A nanobody against the FAD-binding domain of carnitine monooxygenase reductase

An arginine stands on a surface loop of the target, beside a strand whose backbone is open to hydrogen bonding. The target is the FAD-binding FR-type domain of the carnitine monooxygenase reductase subunit from Escherichia coli, and the binder is a nanobody. All structures and outcomes here are computed predictions, not measurements.

Target sequence: YQMFEVQVSQVEPLTEQVKRFTLVATDGKPLPAFTGGSHVIVQMSDGDNQYSNAYSLLSSPHDTSCYQIAVRLEENSRGGSRFLHQQVKVGDRLTISTPNNLFALI

Starting binder: DVQLVESGGGLVQPGGSLRLSCAASGFISSLSTMGWFRQAPGKEREFIGAILLKSGETYYAVSEKGRFTISRDNSKNTLYLQMNSLRPEDTAVYYCAASQFINDQGYAGLYGYWGQGTLVTVSS

In silico complex, binder last:
């Protein structure tokens, strides 16, 4: 996986347990295109621990202006989903993979 | 680099038990998560469960029904999978995997290190 930095442009509560994060390029340029069913790996750190989670891309596969991911926080979540819900705000930067459809499942 | 070596696979009768081992070596201080996967012939790789190395907390695939237990040896860098009440459907190659990141998903793409696998055959 190639990893790169994006900026959070919107955080939108969809339900009590689900937030949608909109991600844009930090330089205003188009994001890499993807196919339907693609996901990204999000790497996160709270200073003491490092987290890695996979999230499906929800935006149009041909829309290169942003990515969108839906993040569900369950009561027993142990890592990155909790960090995204509790620590990440509009304007923050995240490190994510380029989109991948099936490569890591094999 | 991290190296993982599974052992303990073999032939076992239905209803029997087997304990698999995974020896970790190399830069193992960088690891945060270790887990077990399996792959039956003609099927996709299936998550069994994992352990968070700092806390010792374990978690299992939702489909797992309590027949399998993950543990580790405190004095060695060895992960175990205890398998009980084995059935012919448990026949598979079993893989040990590790990640430098804490993860709570059973997604193989989150694991950067893999063993060669050990074959478990449950005779019918």
């Amino acid at each position: 996986y190639q990893m790169f930095e994006v900026q959070v442009s919107q955080v939108e509560p969809l339900t009590e347990q689900v937030k949608r994060f909109t991600l844009v390029a930090t330089d205003g340029k188009p994001l890499p295109a993807f196919t339907g069913g693609s996901h990204v790996i999000v790497q996160m750190s709270d200073g003491d621990n490092q987290y890695s989670n996979a999230y499906s891309l929800l935006s149009s596969p041909h829309d290169t202006s942003c990515y969108q991911i839906a993040v569900r926080l369950e009561e027993n979540s142990r890592g990155g989903s909790r960090f995204l819900h509790q620590q990440v705000k509009v304007g923050d930067r995240l490190t994510i993979s380029t989109p991948n459809n099936l490569f890591a499942l094999i | 680099d991290v190296q993982l070596v599974e052992s303990g696979g073999g032939l076992v009768q239905p209803g029997g038990s087997l304990r698999l081992s995974c020896a970790a070596s190399g830069f193992i201080s960088s690891l945060s998560t270790m887990g077990w996967f399996r792959q039956a012939p003609g099927k996709e790789r299936e998550f069994i469960g994992a352990i968070l190395l700092k806390s010792g907390e374990t978690y299992y695939a939702v489909s797992e029904k309590g027949r399998f237990t993950i543990s580790r040896d405190n004095s060695k860098n060895t992960l175990y999978l205890q398998m009980n009440s084995l059935r012919p459907e448990d026949t598979a190659v079993y893989y040990c995997a590790a990640s430098q990141f804490i993860n709570d998903q059973g997604y193989a793409g989150l694991y950067g290190y893999w063993g060669q696998g050990t074959l478990v055959t449950v005779s019918s």

Numbering runs sequentially along each chain rather than by an antibody scheme. At the start, the binder's CDR2 loop meets that arginine, Arg78, while CDR3 follows the target strand from Gln50 to Ala54. Each round alters the parent, the best design so far, which is replaced only by a variant predicted to bind better.

Round 1 makes Ile102→Leu. The binder's isoleucine rests against target Asn49 and Tyr51 and pairs its backbone with Gln50 and Ser52. The modeled complex suggests that the substitution loosens binding. Leucine keeps the pairing and the Tyr51 contact but leaves Asn49, so side-chain branching may affect the fit.

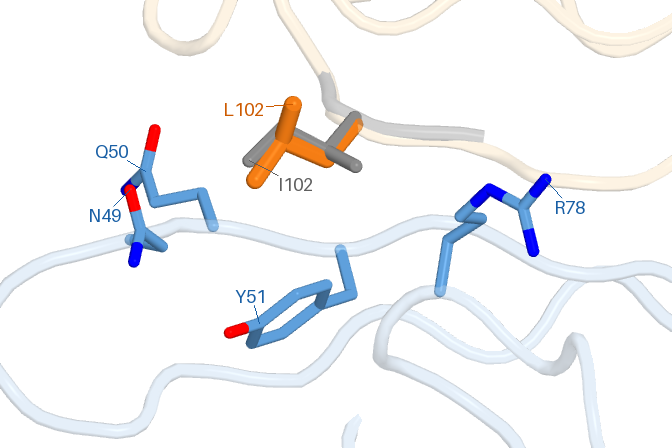
Ile102→Leu, with the old side chain gray, the new one orange, and target Asn49, Gln50, Tyr51 and Arg78 blue. Throughout, dashed lines are the polar contacts of just the one model drawn; the text counts only contacts that most of the models share.

Round 2 makes Phe101→Trp/Gly109→Glu. The phenylalanine covers target Gln43, Gln50, Tyr51 and Ser52, while the glycine grazes Tyr1 and Ile41. The pair leaves predicted affinity about the same. Tryptophan covers the same patch, and glutamate lies against target His39 and Ile41, hydrogen bonding to His39 and Asn100. Binder Tyr107 loses its hold on that histidine, so gains and losses may cancel.

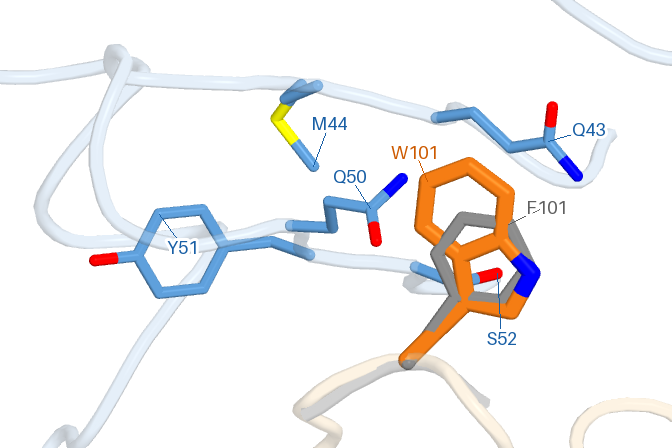
Phe101→Trp beside target Gln43, Met44, Gln50, Tyr51 and Ser52.

Round 3 makes Tyr111→Phe, at a binder position with no lasting target contact. Against the parent, computed binding is equivalent. Phenylalanine also stays clear of the target, which probably explains the indifference, although binder Gln105 gains contact with target Ala54 and binder Gly109 a backbone hydrogen bond to target Tyr1.

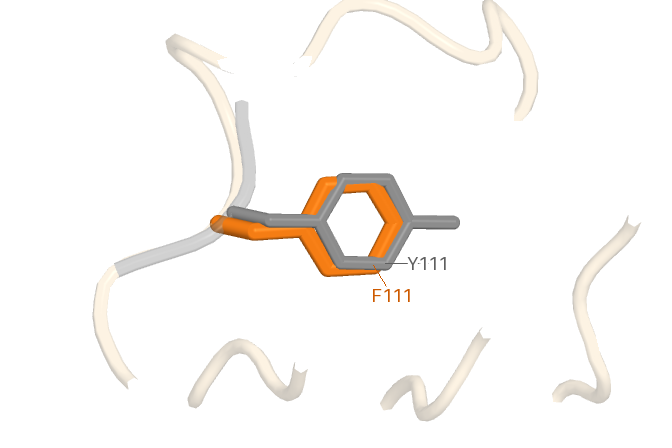
Tyr111→Phe, with no target residue near enough to draw.

Round 4 makes Phe101→Arg, replacing the ring that lies over target Gln43 and Gln50 through Ser52. Checked in silico, this looks like a large downgrade. The binder has no reliable placement, so new contacts cannot be read. One possibility is that the patch cannot repay the cost of stripping water from a charge.

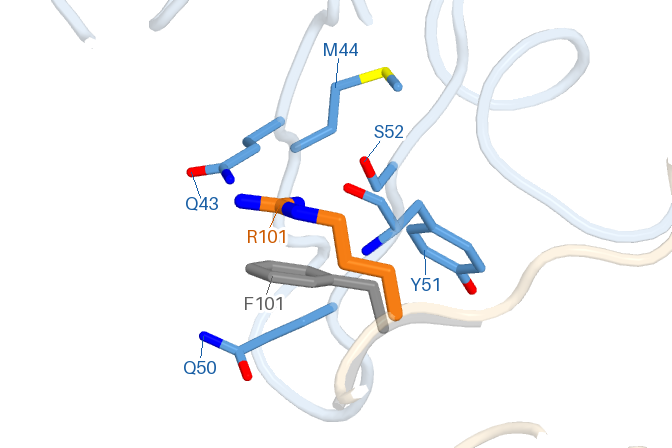
Phe101→Arg, overlaid on the parent's pose, beside target Gln43, Gln50, Tyr51 and Ser52.

Round 5 makes Phe101→Glu/Asp104→Asn, changing the same ring and an aspartate that hydrogen bonds to the backbone of target Arg78. The variant is predicted to be by far the weaker binder. Its position on the target is uncertain. Charge at binder position 101 may again be costly, but so may the loss of the acid at 104.

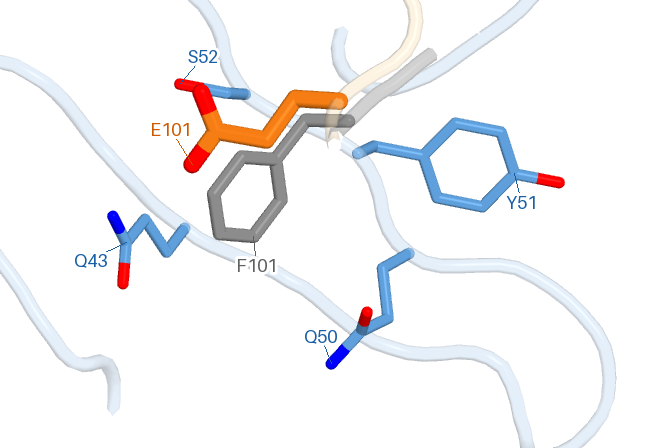
Phe101→Glu, overlaid on the parent's pose, beside target Gln43, Gln50, Tyr51 and Ser52.

Round 6 makes Gln100→Arg/Asn103→Leu. The old residues only brush target Gln50 and Ser52, respectively. The modeled complex suggests tighter binding, and the variant becomes the parent. Arginine hydrogen bonds to Gln50 and leucine settles against Ser52. Binder Tyr107 also reaches target Ile41, while binder Lys54 loses its bond to target Asn49. Fuller coverage of the strand plausibly helps, though neither substitution can be credited alone.

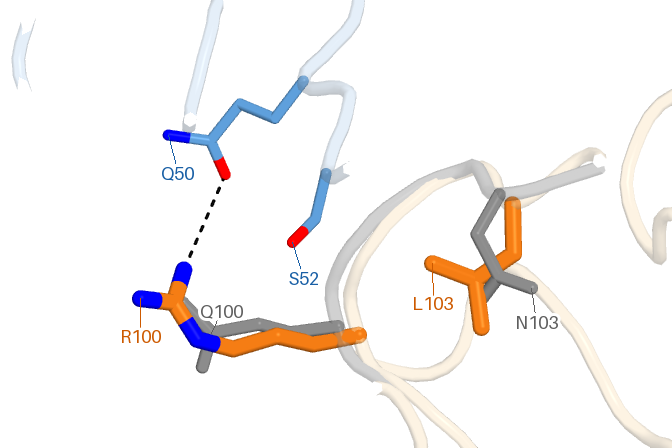
Gln100→Arg/Asn103→Leu beside target Gln50 and Ser52.

Round 7 makes Tyr107→Ile/Leu110→His. The tyrosine hydrogen bonds to target His39 and lies against it, Ile41, Ala54 and Phe103; the leucine touches Ile41, Ser52 and Asn53. The pair sharply lowers predicted affinity. Isoleucine scarcely reaches Ala54, while histidine sits on Ile41, Asn53 and Ala54. Losing the ring's reach and putting a polar group on a partly nonpolar surface could both contribute.

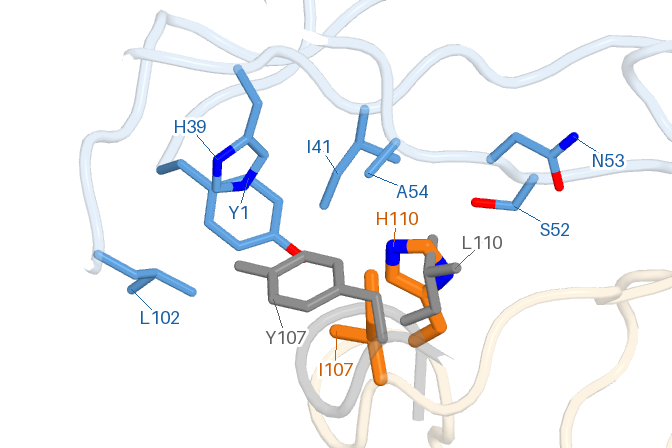
Tyr107→Ile/Leu110→His beside target His39, Ile41, Ser52, Asn53 and Ala54.

Round 8 makes Leu52→Gly/Leu110→Trp. The first leucine leans on target Arg78, the second on Ile41, Ser52 and Asn53. Against the parent, computed binding is far weaker. No dependable complex emerges. Tryptophan may be too bulky for its site, and glycine removes a side chain that supported the arginine, but the effects cannot be separated.

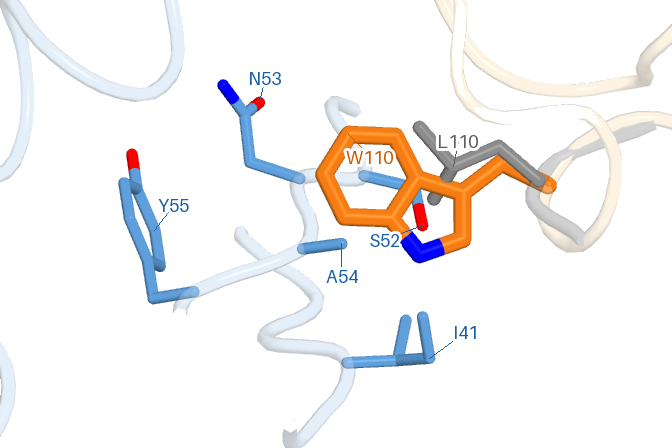
Leu110→Trp, overlaid on the parent's pose, beside target Ile41 and Ser52 through Tyr55.

Round 9 makes Glu57→Asp in CDR2, where the glutamate lies along target Arg78 and forms a salt bridge with it. In silico this looks like an upgrade, and it is carried forward. Aspartate keeps only the salt bridge. Binder Asp104 meanwhile leaves its packing against Arg78, touches target Gly79, and hydrogen bonds to Ser77 and the Gly80 backbone. The shorter acid seems to let CDR3 seat better in this loop.

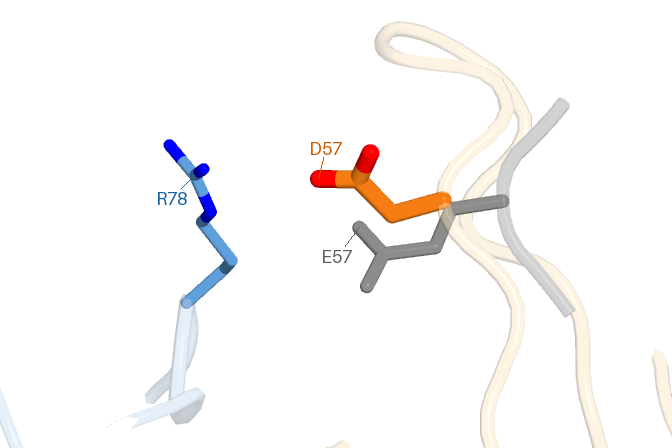
Glu57→Asp beside target Arg78.

Round 10 makes Arg100→His. In the current parent, this binder arginine no longer holds a steady target contact. The variant is predicted to be neither stronger nor weaker. Histidine is equally unengaged, suggesting that arginine is not essential here.

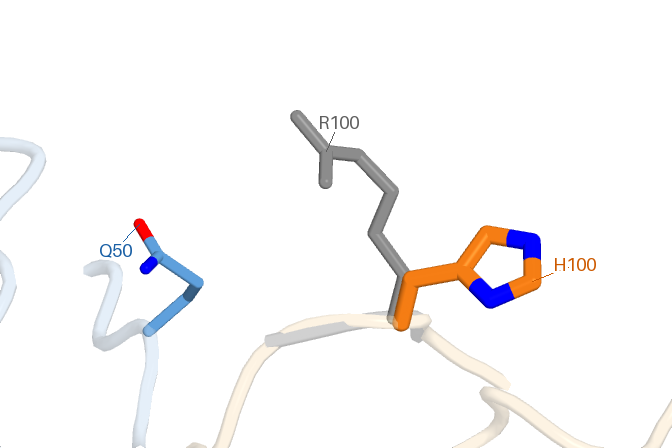
Arg100→His near target Gln50.

Round 11 makes Lys54→His/Gln105→Leu. The lysine skims target Asn49, while the glutamine rests on Asn53 and hydrogen bonds to the Ala54 backbone. Modeling suggests that the pair greatly loosens binding. The new contacts are unresolved. A leucine side chain cannot replace glutamine's hydrogen bond, a plausible cause, though the histidine may share responsibility.

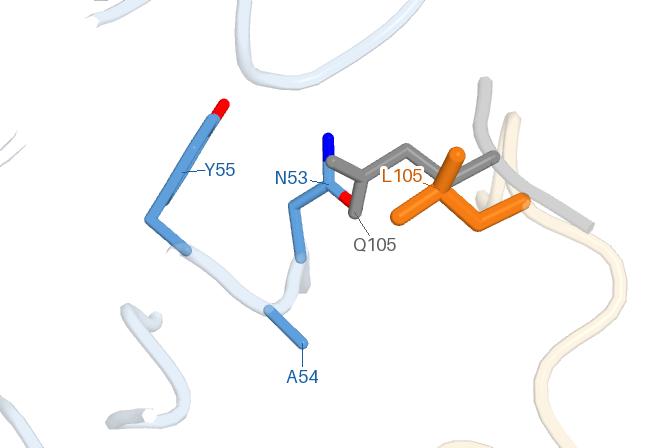
Gln105→Leu beside target Asn53, Ala54 and Tyr55.

Round 12 makes Asp104→Glu/Gly109→Val. The aspartate touches target Gly79 and hydrogen bonds to Asn53, Ser77, Ser81 and the backbone of Gly80 and Ser81; the glycine hardly meets Tyr1. The pair raises predicted affinity and passes into the parent. Glutamate preserves the network, valine reaches target Phe103, and binder Tyr107 gains target Ile106, although binder Asp57 loses its salt bridge. Added nonpolar contact is a likely explanation, but neither substitution is tested alone.

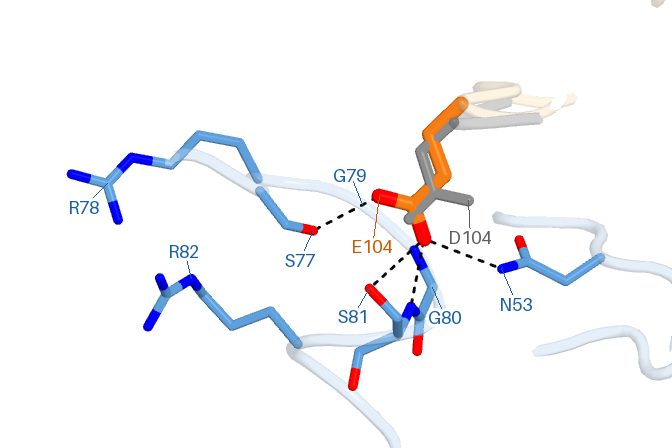
Asp104→Glu beside target Asn53 and Ser77 through Arg82.

Round 13 makes Glu104→Tyr/Tyr107→Met. The glutamate holds the network just described, and the tyrosine now spans target Ala54, Leu105 and Ile106. Against the parent, computed binding is much weaker. The new tyrosine lies on target Arg78 and Gly79 without those hydrogen bonds, and methionine retains only Ala54. Binder Ile102 also loses its backbone bond to target Ser52. A phenol probably cannot gather hydrogen-bond donors as a carboxylate does, and the shrunken contact at 107 may add to the cost.

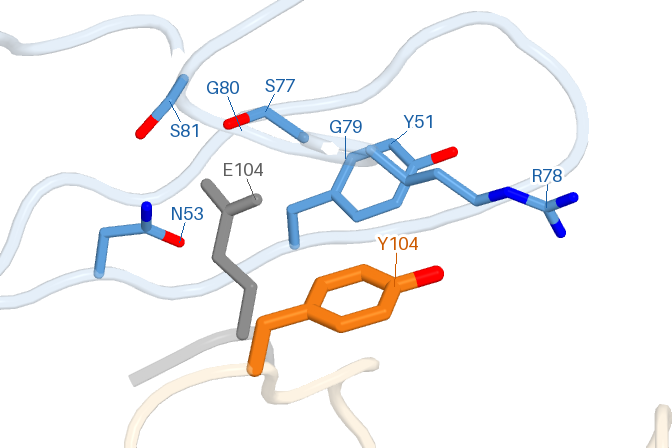
Glu104→Tyr beside target Tyr51, Asn53 and Ser77 through Ser81.

Round 14 makes Gln105→Lys/Tyr107→Ala. The glutamine touches target Asn53 and bonds to the Ala54 backbone, while the tyrosine covers Ala54, Leu105 and Ile106. Checked in silico, this looks like a severe downgrade. Lysine stays on Asn53 without the hydrogen bond, and alanine makes no lasting contact. Either loss could matter.

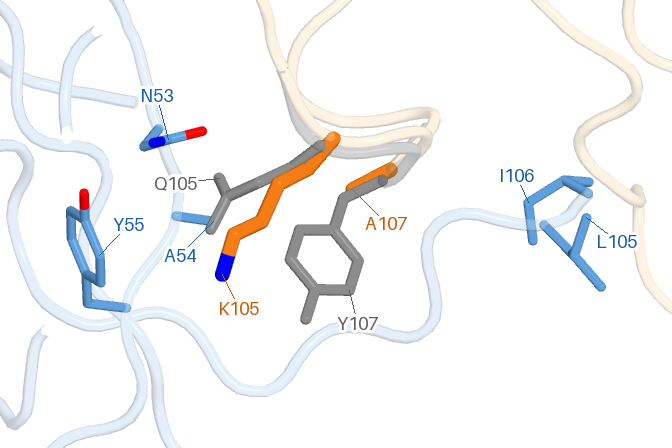
Gln105→Lys/Tyr107→Ala beside target Asn53, Ala54, Tyr55, Leu105 and Ile106.

Round 15 makes Glu104→Asp/Tyr107→Phe, changing the acid held by target Asn53, Ser77, Gly80 and Ser81 and the ring on Ala54, Leu105 and Ile106. The variant is predicted to bind about as well as the parent. Aspartate keeps the network, and phenylalanine gives up only Ala54. The carboxylate and ring appear to matter more than acid length or the hydroxyl, which hints, without proof, that valine supplies the gain in round 12.

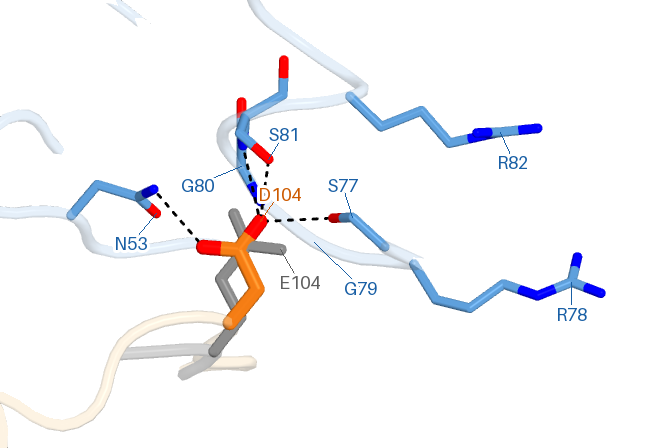
Glu104→Asp beside target Asn53 and Ser77 through Arg82.

Round 16 makes Lys54→Arg/Ile102→Leu. The lysine grazes target Asn49; the isoleucine touches Asn49 and Tyr51 and pairs with the backbone of Gln50 and Ser52. The modeled complex suggests essentially unchanged binding. Arginine hydrogen bonds to Asn49, and leucine keeps the side-chain contacts but loses the Ser52 bond. Since leucine alone is unfavorable in round 1, the arginine or the altered parent may compensate.

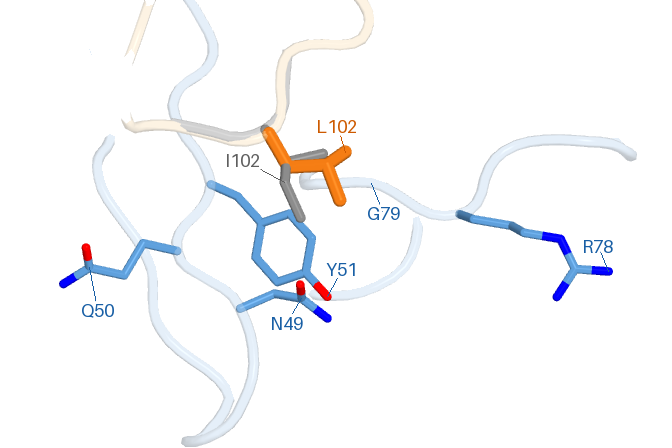
Ile102→Leu beside target Asn49, Gln50, Tyr51, Arg78 and Gly79.

Round 17 makes Phe101→Thr, removing the ring from target Gln43, Gln50, Tyr51 and Ser52. The substitution leaves predicted affinity much as it was. Threonine loses Gln43 but still touches Gln50 and Tyr51 and hydrogen bonds to Ser52, perhaps offsetting its smaller surface. Taken with the earlier rounds, this suggests that the position tolerates changes of size more readily than charge.

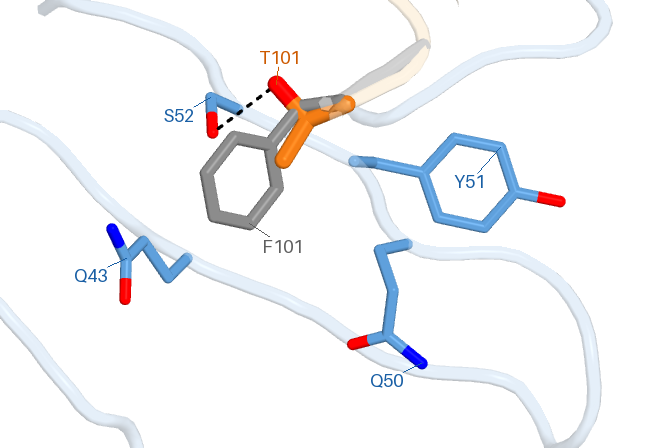
Phe101→Thr beside target Gln43, Gln50, Tyr51 and Ser52.

Round 18 makes Gln105→Tyr/Leu110→Phe. The glutamine engages target Asn53 and the Ala54 backbone, and the leucine fits against Ile41 and Ser52 through Ala54. Against the parent, computed binding is far weaker. The model settles on no trustworthy arrangement. The rings may crowd the same stretch of strand, and the glutamine's hydrogen bond is presumably lost.

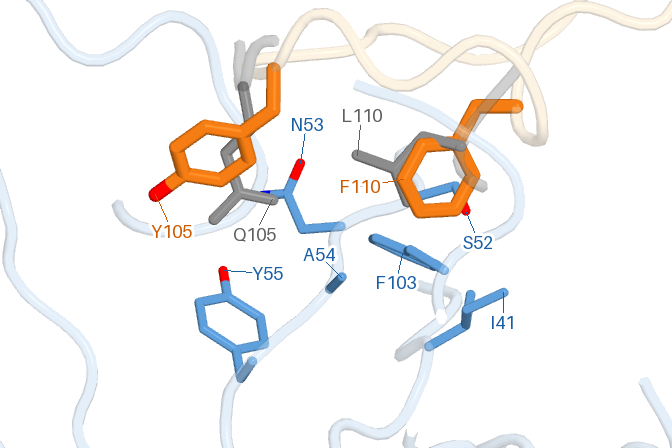
Gln105→Tyr/Leu110→Phe beside target Ile41, Ser52 through Tyr55, and Phe103.

Round 19 makes Glu104→Tyr/Leu110→Asn, replacing the acid bonded to target Asn53, Ser77, Gly80 and Ser81 and the leucine over Ile41 and the strand. In silico this looks like a large downgrade. Tyrosine merely rests on target Tyr51 and Arg78, and asparagine trades leucine's packing for a hydrogen bond to Ser52. Binder Ile102 loses its backbone bond to that serine, and binder Tyr107 leaves target Leu105 and Ile106, suggesting that the pair unsettles much of CDR3.

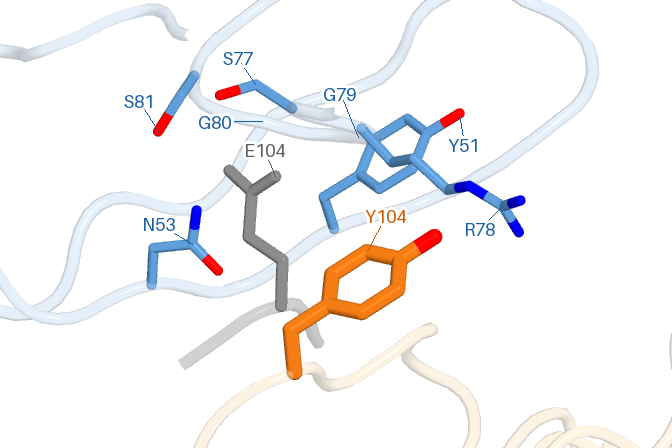
Glu104→Tyr beside target Tyr51, Asn53 and Ser77 through Ser81.

The best design is the parent from round 12, carrying Glu57→Asp/Gln100→Arg/Asn103→Leu/Asp104→Glu/Gly109→Val. It is predicted to bind far better than the starting nanobody, through a confidently modeled interface built on CDR3.

Final binder: DVQLVESGGGLVQPGGSLRLSCAASGFISSLSTMGWFRQAPGKEREFIGAILLKSGDTYYAVSEKGRFTISRDNSKNTLYLQMNSLRPEDTAVYYCAASRFILEQGYAVLYGYWGQGTLVTVSS

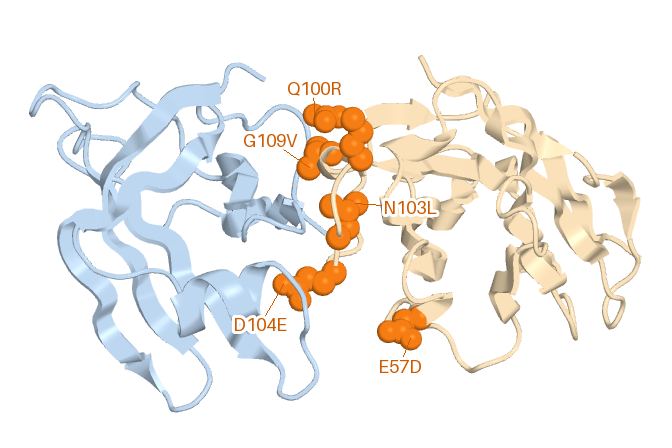
The whole final complex, with the target pale blue, the binder pale orange, and side chains that differ from the start as orange spheres.

The predictions favor a CDR3 that pairs its backbone with target Gln50 and Ser52 through binder position 102, preferably isoleucine. Beside it, position 101 suits an uncharged residue, whether phenylalanine, tryptophan or threonine, and leucine at 103 covers target Ser52. The polar anchors appear to be glutamate or aspartate at binder 104, accepting hydrogen bonds from target Asn53, Ser77, Gly80 and Ser81, and glutamine at binder 105, bonded to the target's Ala54 backbone. Nonpolar contact comes from an aromatic ring at 107 over target Leu105 and Ile106, valine at 109 on target Phe103, and leucine at 110 against target Ile41. In CDR2, aspartate is preferred to glutamate at 57, while binder positions 100 and 111 show some latitude.

The predictions disfavor charge at binder position 101, most directly arginine. They also argue against removing the acid at 104, the glutamine at 105 or the ring at 107, and against polar or aromatic replacements for leucine at 110, although each of these cautions rests on paired substitutions.